# Fitting a minibinder to a Flavobacteriaceae thiol:disulfide interchange protein

The surface this binder covers is a patchwork of loops, helix and strand, with lysines and arginines scattered around hydrophobic residues and exposed backbone. It belongs to a thiol:disulfide interchange protein from Flavobacteriaceae, and our 87-residue minibinder meets it mainly with a long loop and its third helix.

Target sequence: MRTLILIAAIVFSSFSFSQKTLKNVSLQTLEGKLITMKSMLTNEVTVLSLWSTKCAPCKKKLNAISKVYENWKNDTGVKFYAVSIDNTSEKNKIKSLVKSGNWNFDVLLDGDKNLRKALGVRMVPLTLVIKNNKIVYREAGYSKNSKQKLYKAIKKYSTARSYASL

Starting binder: SQLERIRRLLEEYERYLERFRRGENREEIEREFRRDERELERMFREYMRRNGLTGGWFDFDDDFDLDEEYLENVLNFNQQFLEELAQ

In silico complex, binder last:
Amino acid sequence: MRTLILIAAIVFSSFSFSQKTLKNVSLQTLEGKLITMKSMLTNEVTVLSLWSTKCAPCKKKLNAISKVYENWKNDTGVKFYAVSIDNTSEKNKIKSLVKSGNWNFDVLLDGDKNLRKALGVRMVPLTLVIKNNKIVYREAGYSKNSKQKLYKAIKKYSTARSYASL
Amino acid sequence: SQLERIRRLLEEYERYLERFRRGENREEIEREFRRDERELERMFREYMRRNGLTGGWFDFDDDFDLDEEYLENVLNFNQQFLEELAQ
């Protein structure tokens, strides 16, 4: 235990903490239009949720988020994007899942694998909270506590805090 | 310890990046990298199980070439994974 704490401290000091700036990659809308990361990111908090049609935990998470997203958006100004890592040939299946899940957030496709490559992603679900073009929160996987942890991160970095200071 | 195993594996990824930059045999680097990816997957699945997390691991697909940018991004992802374990 003391050895693990010392190792963790050494690792943190050796890699001066720097929140990773998000590369400006292009994604696709379900209609096939290109959209850039820069055009998606505003001064509001943005959430990117990477998912796959083959990922049951991903769909469970997105179904849970859809039930609270309007409240979260009204409360914090957050913009939520579900970014599929599926091949473009899966577009019709993605549309079907969006409809059956009543997903009220934007759904995009990383069909060229540009975001996946830029992040070094090997697993889904992956949840990123972005503020000022930087990743400020990250969670790999999904658990019963994931929704609560995500909302806490969204509130921590929300423009509502900045707006309230006006 | 699990953190020590992950740390040693990350040292090998840094060596892959150095070898790649020196122009060493790309096929050999890729073969060794894929072997280490399988070990990292097993360690990550254990972390997920212990923390009550679920998810899927995605291997390299055949259309994705190993390059310097990807190695750097994988190393950064692995470092963030180590940070999560330390919390």

Every structure and binding verdict here comes from computation, not experiment. Each mutant is built on, and compared with, the best design so far, called the template. Mutations are always in the binder.

## 1. F64I

Does F64I impair binding to the target?

Result: No, it is predicted to improve binding, and the mutant becomes the template. In the binder's loop, F64 rests against target K117 alone, while isoleucine also reaches K113 and R116. Its branched aliphatic shape probably suits the hydrocarbon stems of these basic residues. The pose also shifts, bringing binder F77 against target G120 and M123.

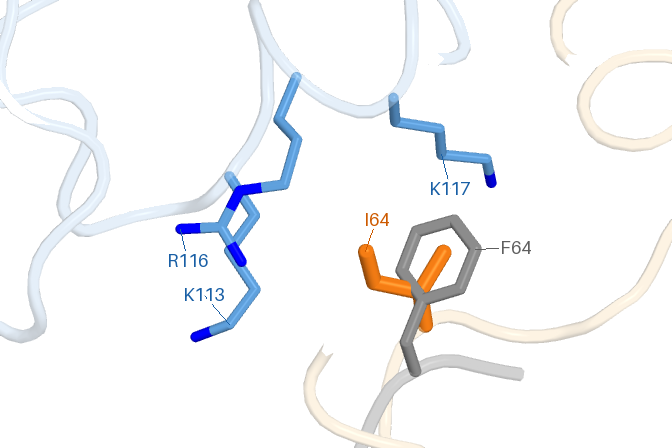
F64I beside target K113, R116 and K117, with the old side chain gray, the new one orange and target residues blue. Throughout, dashed lines are the polar contacts of just the one model drawn; the text goes by what most predictions agree on, which may be fewer bonds.

## 2. F77Y

Does F77Y push affinity up or down?

Result: Neither, the model suggests, so the template stays. From helix 3, F77 lies against target G120, V121, M123, L126 and R138. In a shifted pose, tyrosine keeps most of this, adds R122, and swaps packing on M123 for a hydrogen bond to its backbone. The trade appears to be even.

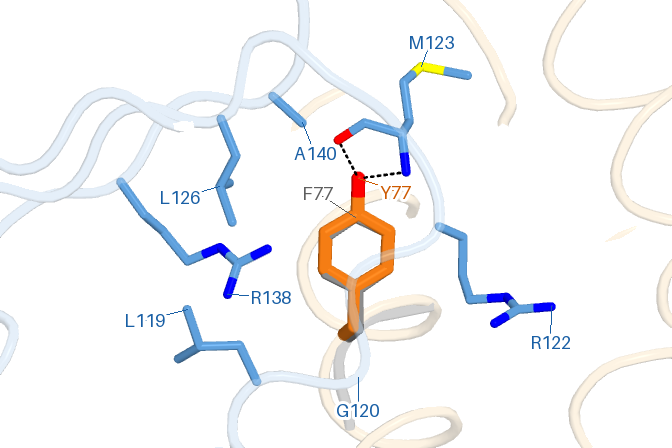
F77Y with target G120, R122, M123, L126 and R138.

## 3. I64T

If the I64T mutant were built, would it beat the template?

Result: Probably not; it is predicted to fall short. Threonine keeps target K117 but loses K113 and R116, and the binder moves. It is branched like isoleucine, but likely too small and polar to cover those stems.

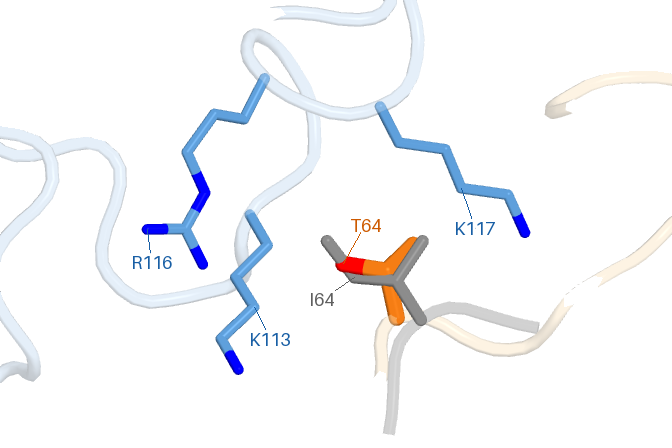
I64T with target K113, R116 and K117.

## 4. G56R, Y70F and F81L

Would dropping the mutant with G56R, Y70F and F81L mean missing a better binder?

Result: No, drop it; predicted binding declines. In the loop, R56 keeps glycine's backbone hydrogen bond to target V124 and adds contact with K54 and C55. On helix 3, F70 sits against target K117 as tyrosine did, but L81 gives up phenylalanine's hold on M123 and A140. With simultaneous mutations and a shifted pose, no single change can be blamed.

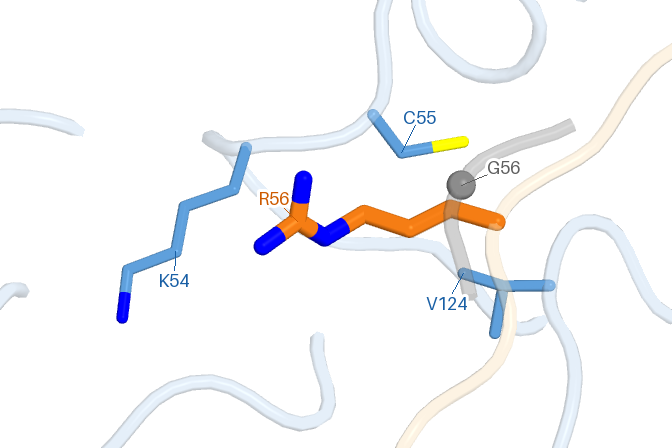
G56R with target K54, C55 and V124.

## 5. N73F

Does N73F impair binding?

Result: Yes, predicted binding is severely impaired. N73, on helix 3, hydrogen-bonds to target K20 and the backbone of K117 and A118. The mutant cannot be placed reliably on the target, plausibly because a bulky ring can make none of these bonds.

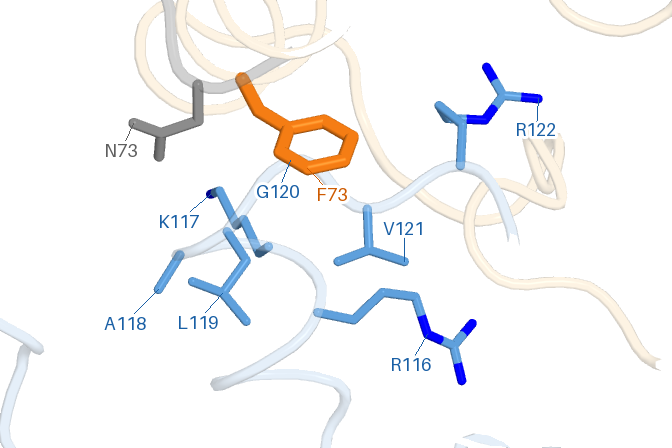
N73F laid onto the template's pose, near target K117, A118 and L119.

## 6. W57Q

Which way does W57Q move affinity?

Result: Up, by prediction, and this becomes the template. Tryptophan leans on target R122 and M123. Glutamine instead touches target C55 and hydrogen-bonds to the backbone of K54, while its own backbone pairs with V124. As the pose shifts, binder G55 pairs with target Y142 and binder D59 forms a salt bridge with target R116. The benefit may lie in reseating the loop as much as in glutamine itself.

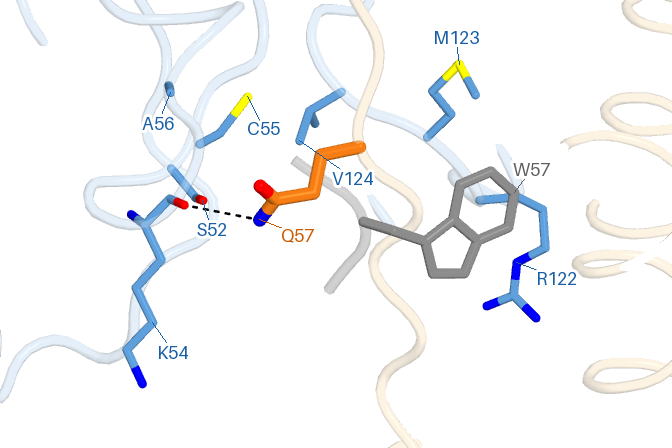
W57Q with target K54, C55, R122, M123 and V124.

## 7. L53I

Would an L53I mutant outperform the template?

Result: Probably not; its computed binding is weaker. L53, in the loop, has no lasting contact with the target, whereas isoleucine touches G141. However, the backbone bond to target Y142 passes from binder G55 to T54, and binder D59 loses its backbone hydrogen bond to target R116. The new contact may come at the cost of a less favorable loop arrangement.

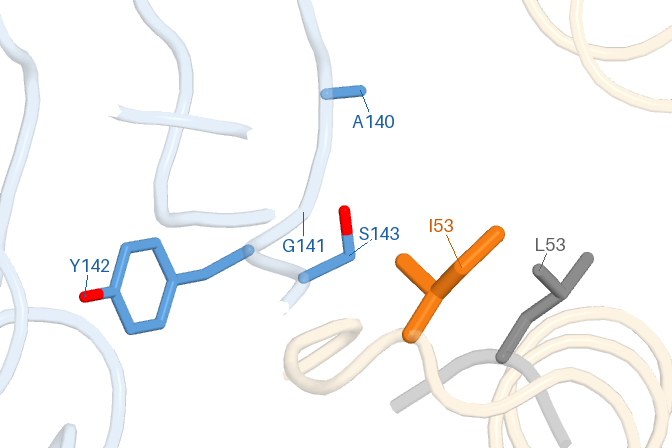
L53I with target A140, G141, Y142 and S143.

## 8. D59F

Would leaving out D59F cost us a better binder?

Result: No, it is expected to bind about the same, and D59 stays. Phenylalanine keeps this loop position's backbone pairing with target R122 and its contact with I85, and spreads onto M123 and V124. It forfeits the salt bridge to R116, and binder G55 lets go of target Y142 as the pose shifts. Added packing seems to offset lost polar bonds.

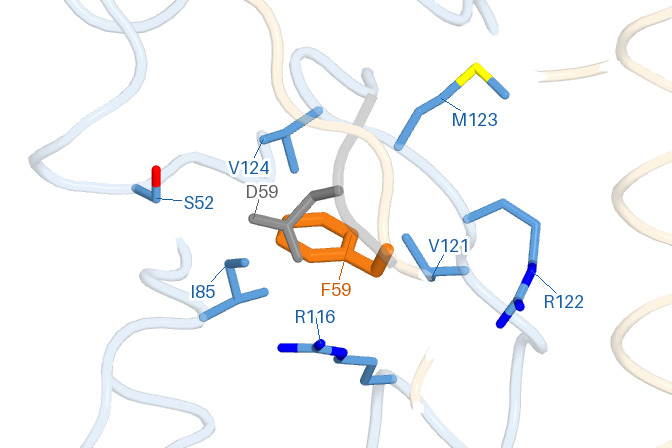
D59F with target I85, R116, R122, M123 and V124.

## 9. F81L

Does F81L on its own impair binding?

Result: Yes, the model has binding impaired. Phenylalanine spans target M123 and A140, while leucine reaches only M123, and the loop's hydrogen bonds rearrange. The larger ring probably fills this spot better, which suggests F81L also contributed to mutant 4's decline.

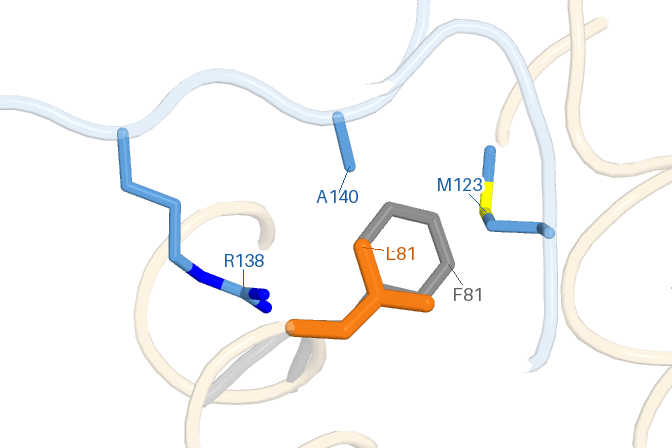
F81L with target M123, R138 and A140.

## 10. F77Y

With Q57 in the template, does F77Y raise or lower affinity?

Result: It lowers predicted affinity. Tyrosine again trades packing on target M123 for a bond to its backbone, and its own backbone bonds to R138. Meanwhile, binder Q57 loses its hydrogen bond to target K54. The local trade resembles mutant 2's, so the cost may depend on the neighboring loop.

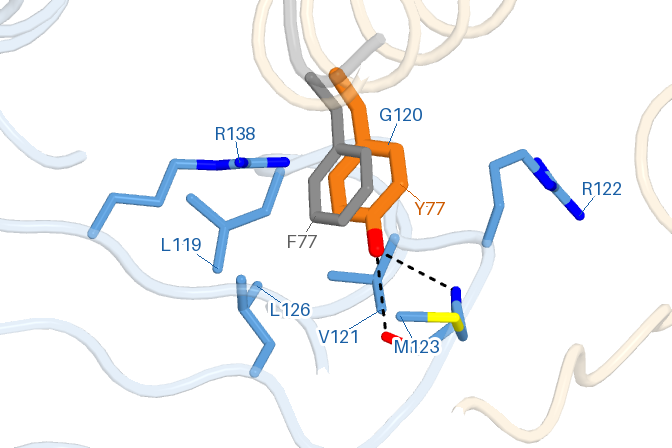
F77Y with target G120, V121, R122, M123, L126 and R138.

## 11. N73L

Could N73L beat the template?

Result: Very unlikely; it is predicted to fall far short, with no dependable binding pose. Leucine is close to asparagine in size but cannot replace its hydrogen bonds to the backbone of target K117 and A118. Together with N73F, this suggests the amide matters more than size alone.

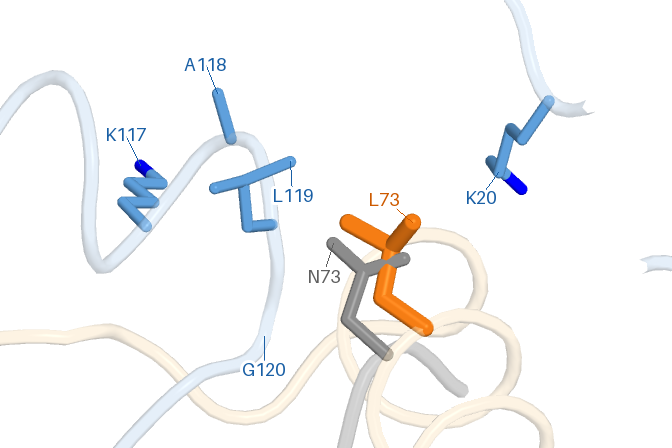
N73L with target K20, K117 and A118.

## 12. F33M

If we skip F33M, do we miss a better binder?

Result: No, skip it; predicted binding drops sharply. F33, on helix 2, only grazes target R122, yet the methionine mutant yields no trustworthy pose. The contacts don't explain this, though the ring may support the binder's own fold.

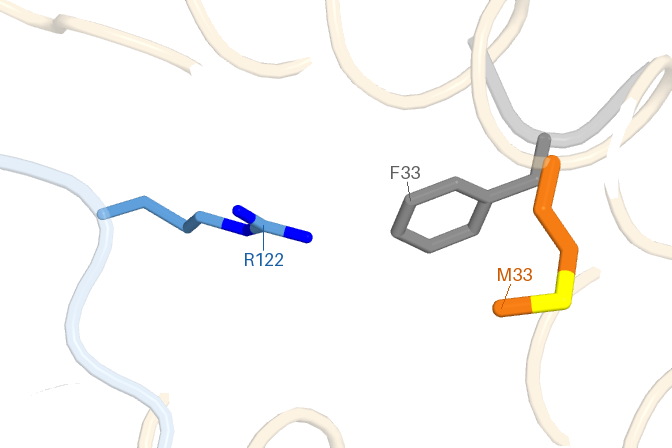
F33M near target R122.

## 13. G56F, Q57F and D61Q

Do G56F, Q57F and D61Q together impair binding?

Result: No, modelled binding improves, and all three loop mutations enter the template. Where glycine only skimmed the target, F56 rests on M123, A140 and G141. F57 loses glutamine's hydrogen bond to target K54 but lies against K54, C55 and V124, keeping the backbone pairing with V124.

Q61 gives up aspartate's salt bridges to target K113 and R116, while binder D62 forms new ones with R116 and R122. More hydrophobic coverage with charge pairing preserved is a plausible explanation, but no mutation can be credited separately.

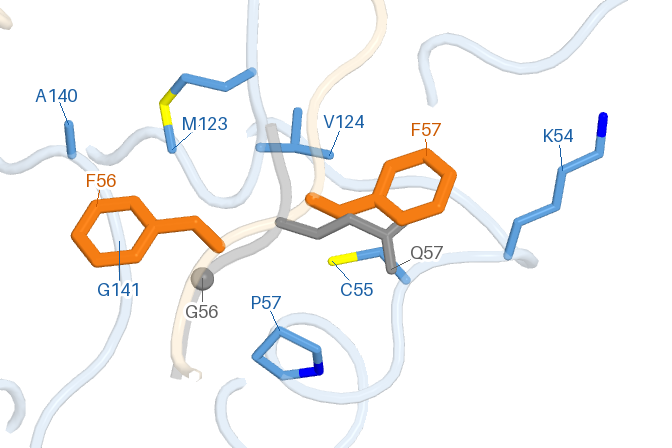
G56F and Q57F with target K54, C55, M123, V124, A140 and G141.

## 14. F77Y

With F56, F57 and Q61 in place, does F77Y send affinity up or down?

Result: Far down, according to the prediction. Once more, tyrosine exchanges packing on target M123 for a bond to its backbone, and it also touches R138. So similar a set of contacts doesn't explain so large a loss. The remodelled interface may simply be less tolerant of the hydroxyl.

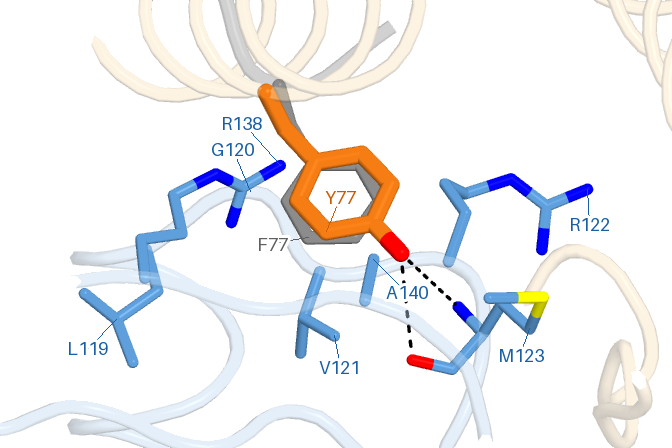
F77Y with target G120, V121, R122, M123 and R138.

## 15. I64E

Would I64E bind the target better than the template does?

Result: Probably not; it is computed to bind more weakly. Glutamate might seem a natural partner for target K113, R116 and K117, but it touches only K113 and makes no salt bridge. As with threonine, a polar group seems a poor substitute for isoleucine's packing.

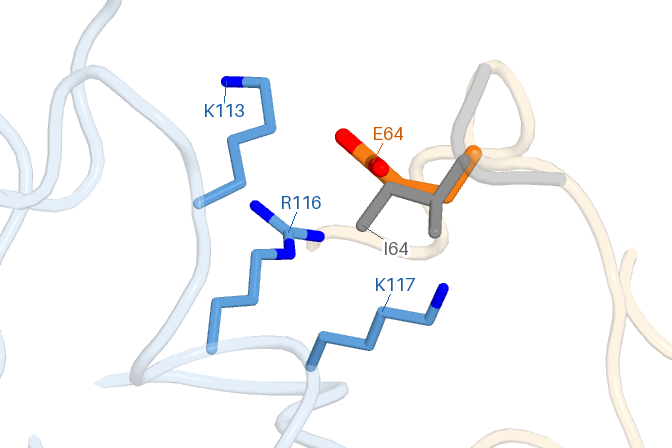
I64E with target K113, R116 and K117.

## 16. Q80E

Would setting Q80E aside mean passing up a better binder?

Result: No, predicted binding is about the same, so Q80 stays. On helix 3, glutamine touches target F17 and R138. Glutamate gains a salt bridge with R138 but loses F17, and the two effects may cancel.

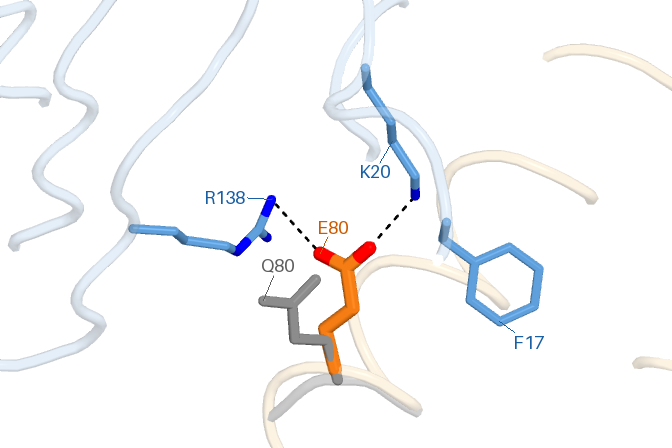
Q80E with target F17, K20 and R138.

## The final design

The best design is mutant 13, which carries G56F, W57F (by way of glutamine), D61Q and F64I. It is predicted to bind far better than the starting binder, with a confidently modelled interface.

Final binder: SQLERIRRLLEEYERYLERFRRGENREEIEREFRRDERELERMFREYMRRNGLTGFFFDFQDDIDLDEEYLENVLNFNQQFLEELAQ

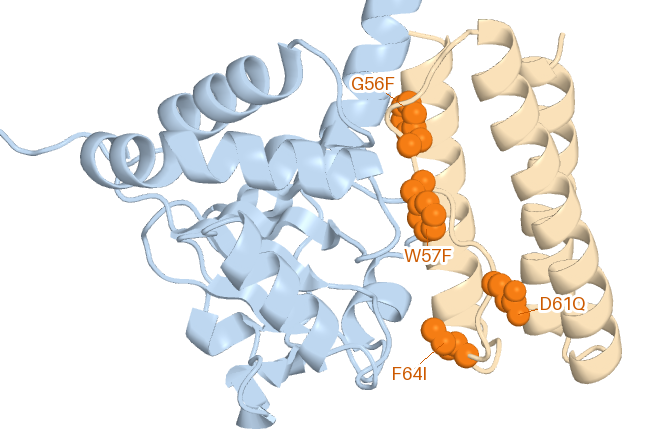
The final complex, with the target pale blue, the binder pale orange and side chains that differ from the start as orange spheres.

## What this target wants

The predictions favor a loop that pairs backbone to backbone with the target: binder G55 with Y142, F57 with V124 and D59 with R122. Rings at binder positions 56 and 57 cover the neighboring surface, though they were only tested together, alongside D61Q. Position 64 does best with isoleucine against the stems of target K113, R116 and K117.

On helix 3, the models favor asparagine at 73 for bonding to the target backbone, phenylalanine at 77 against target residues 120–123 and L126, and phenylalanine at 81 against A140. Binder acids E37, D59, D62, D67, E69 and E84 pair with the target's basic residues, although positions 59 and 80 tolerate a change in charge.

The predictions argue against hydrophobic replacements for N73, polar residues at 64, leucine at 81 and isoleucine at 53. Tyrosine at 77 is at best neutral, and F33 is worth keeping despite its faint contact with the target.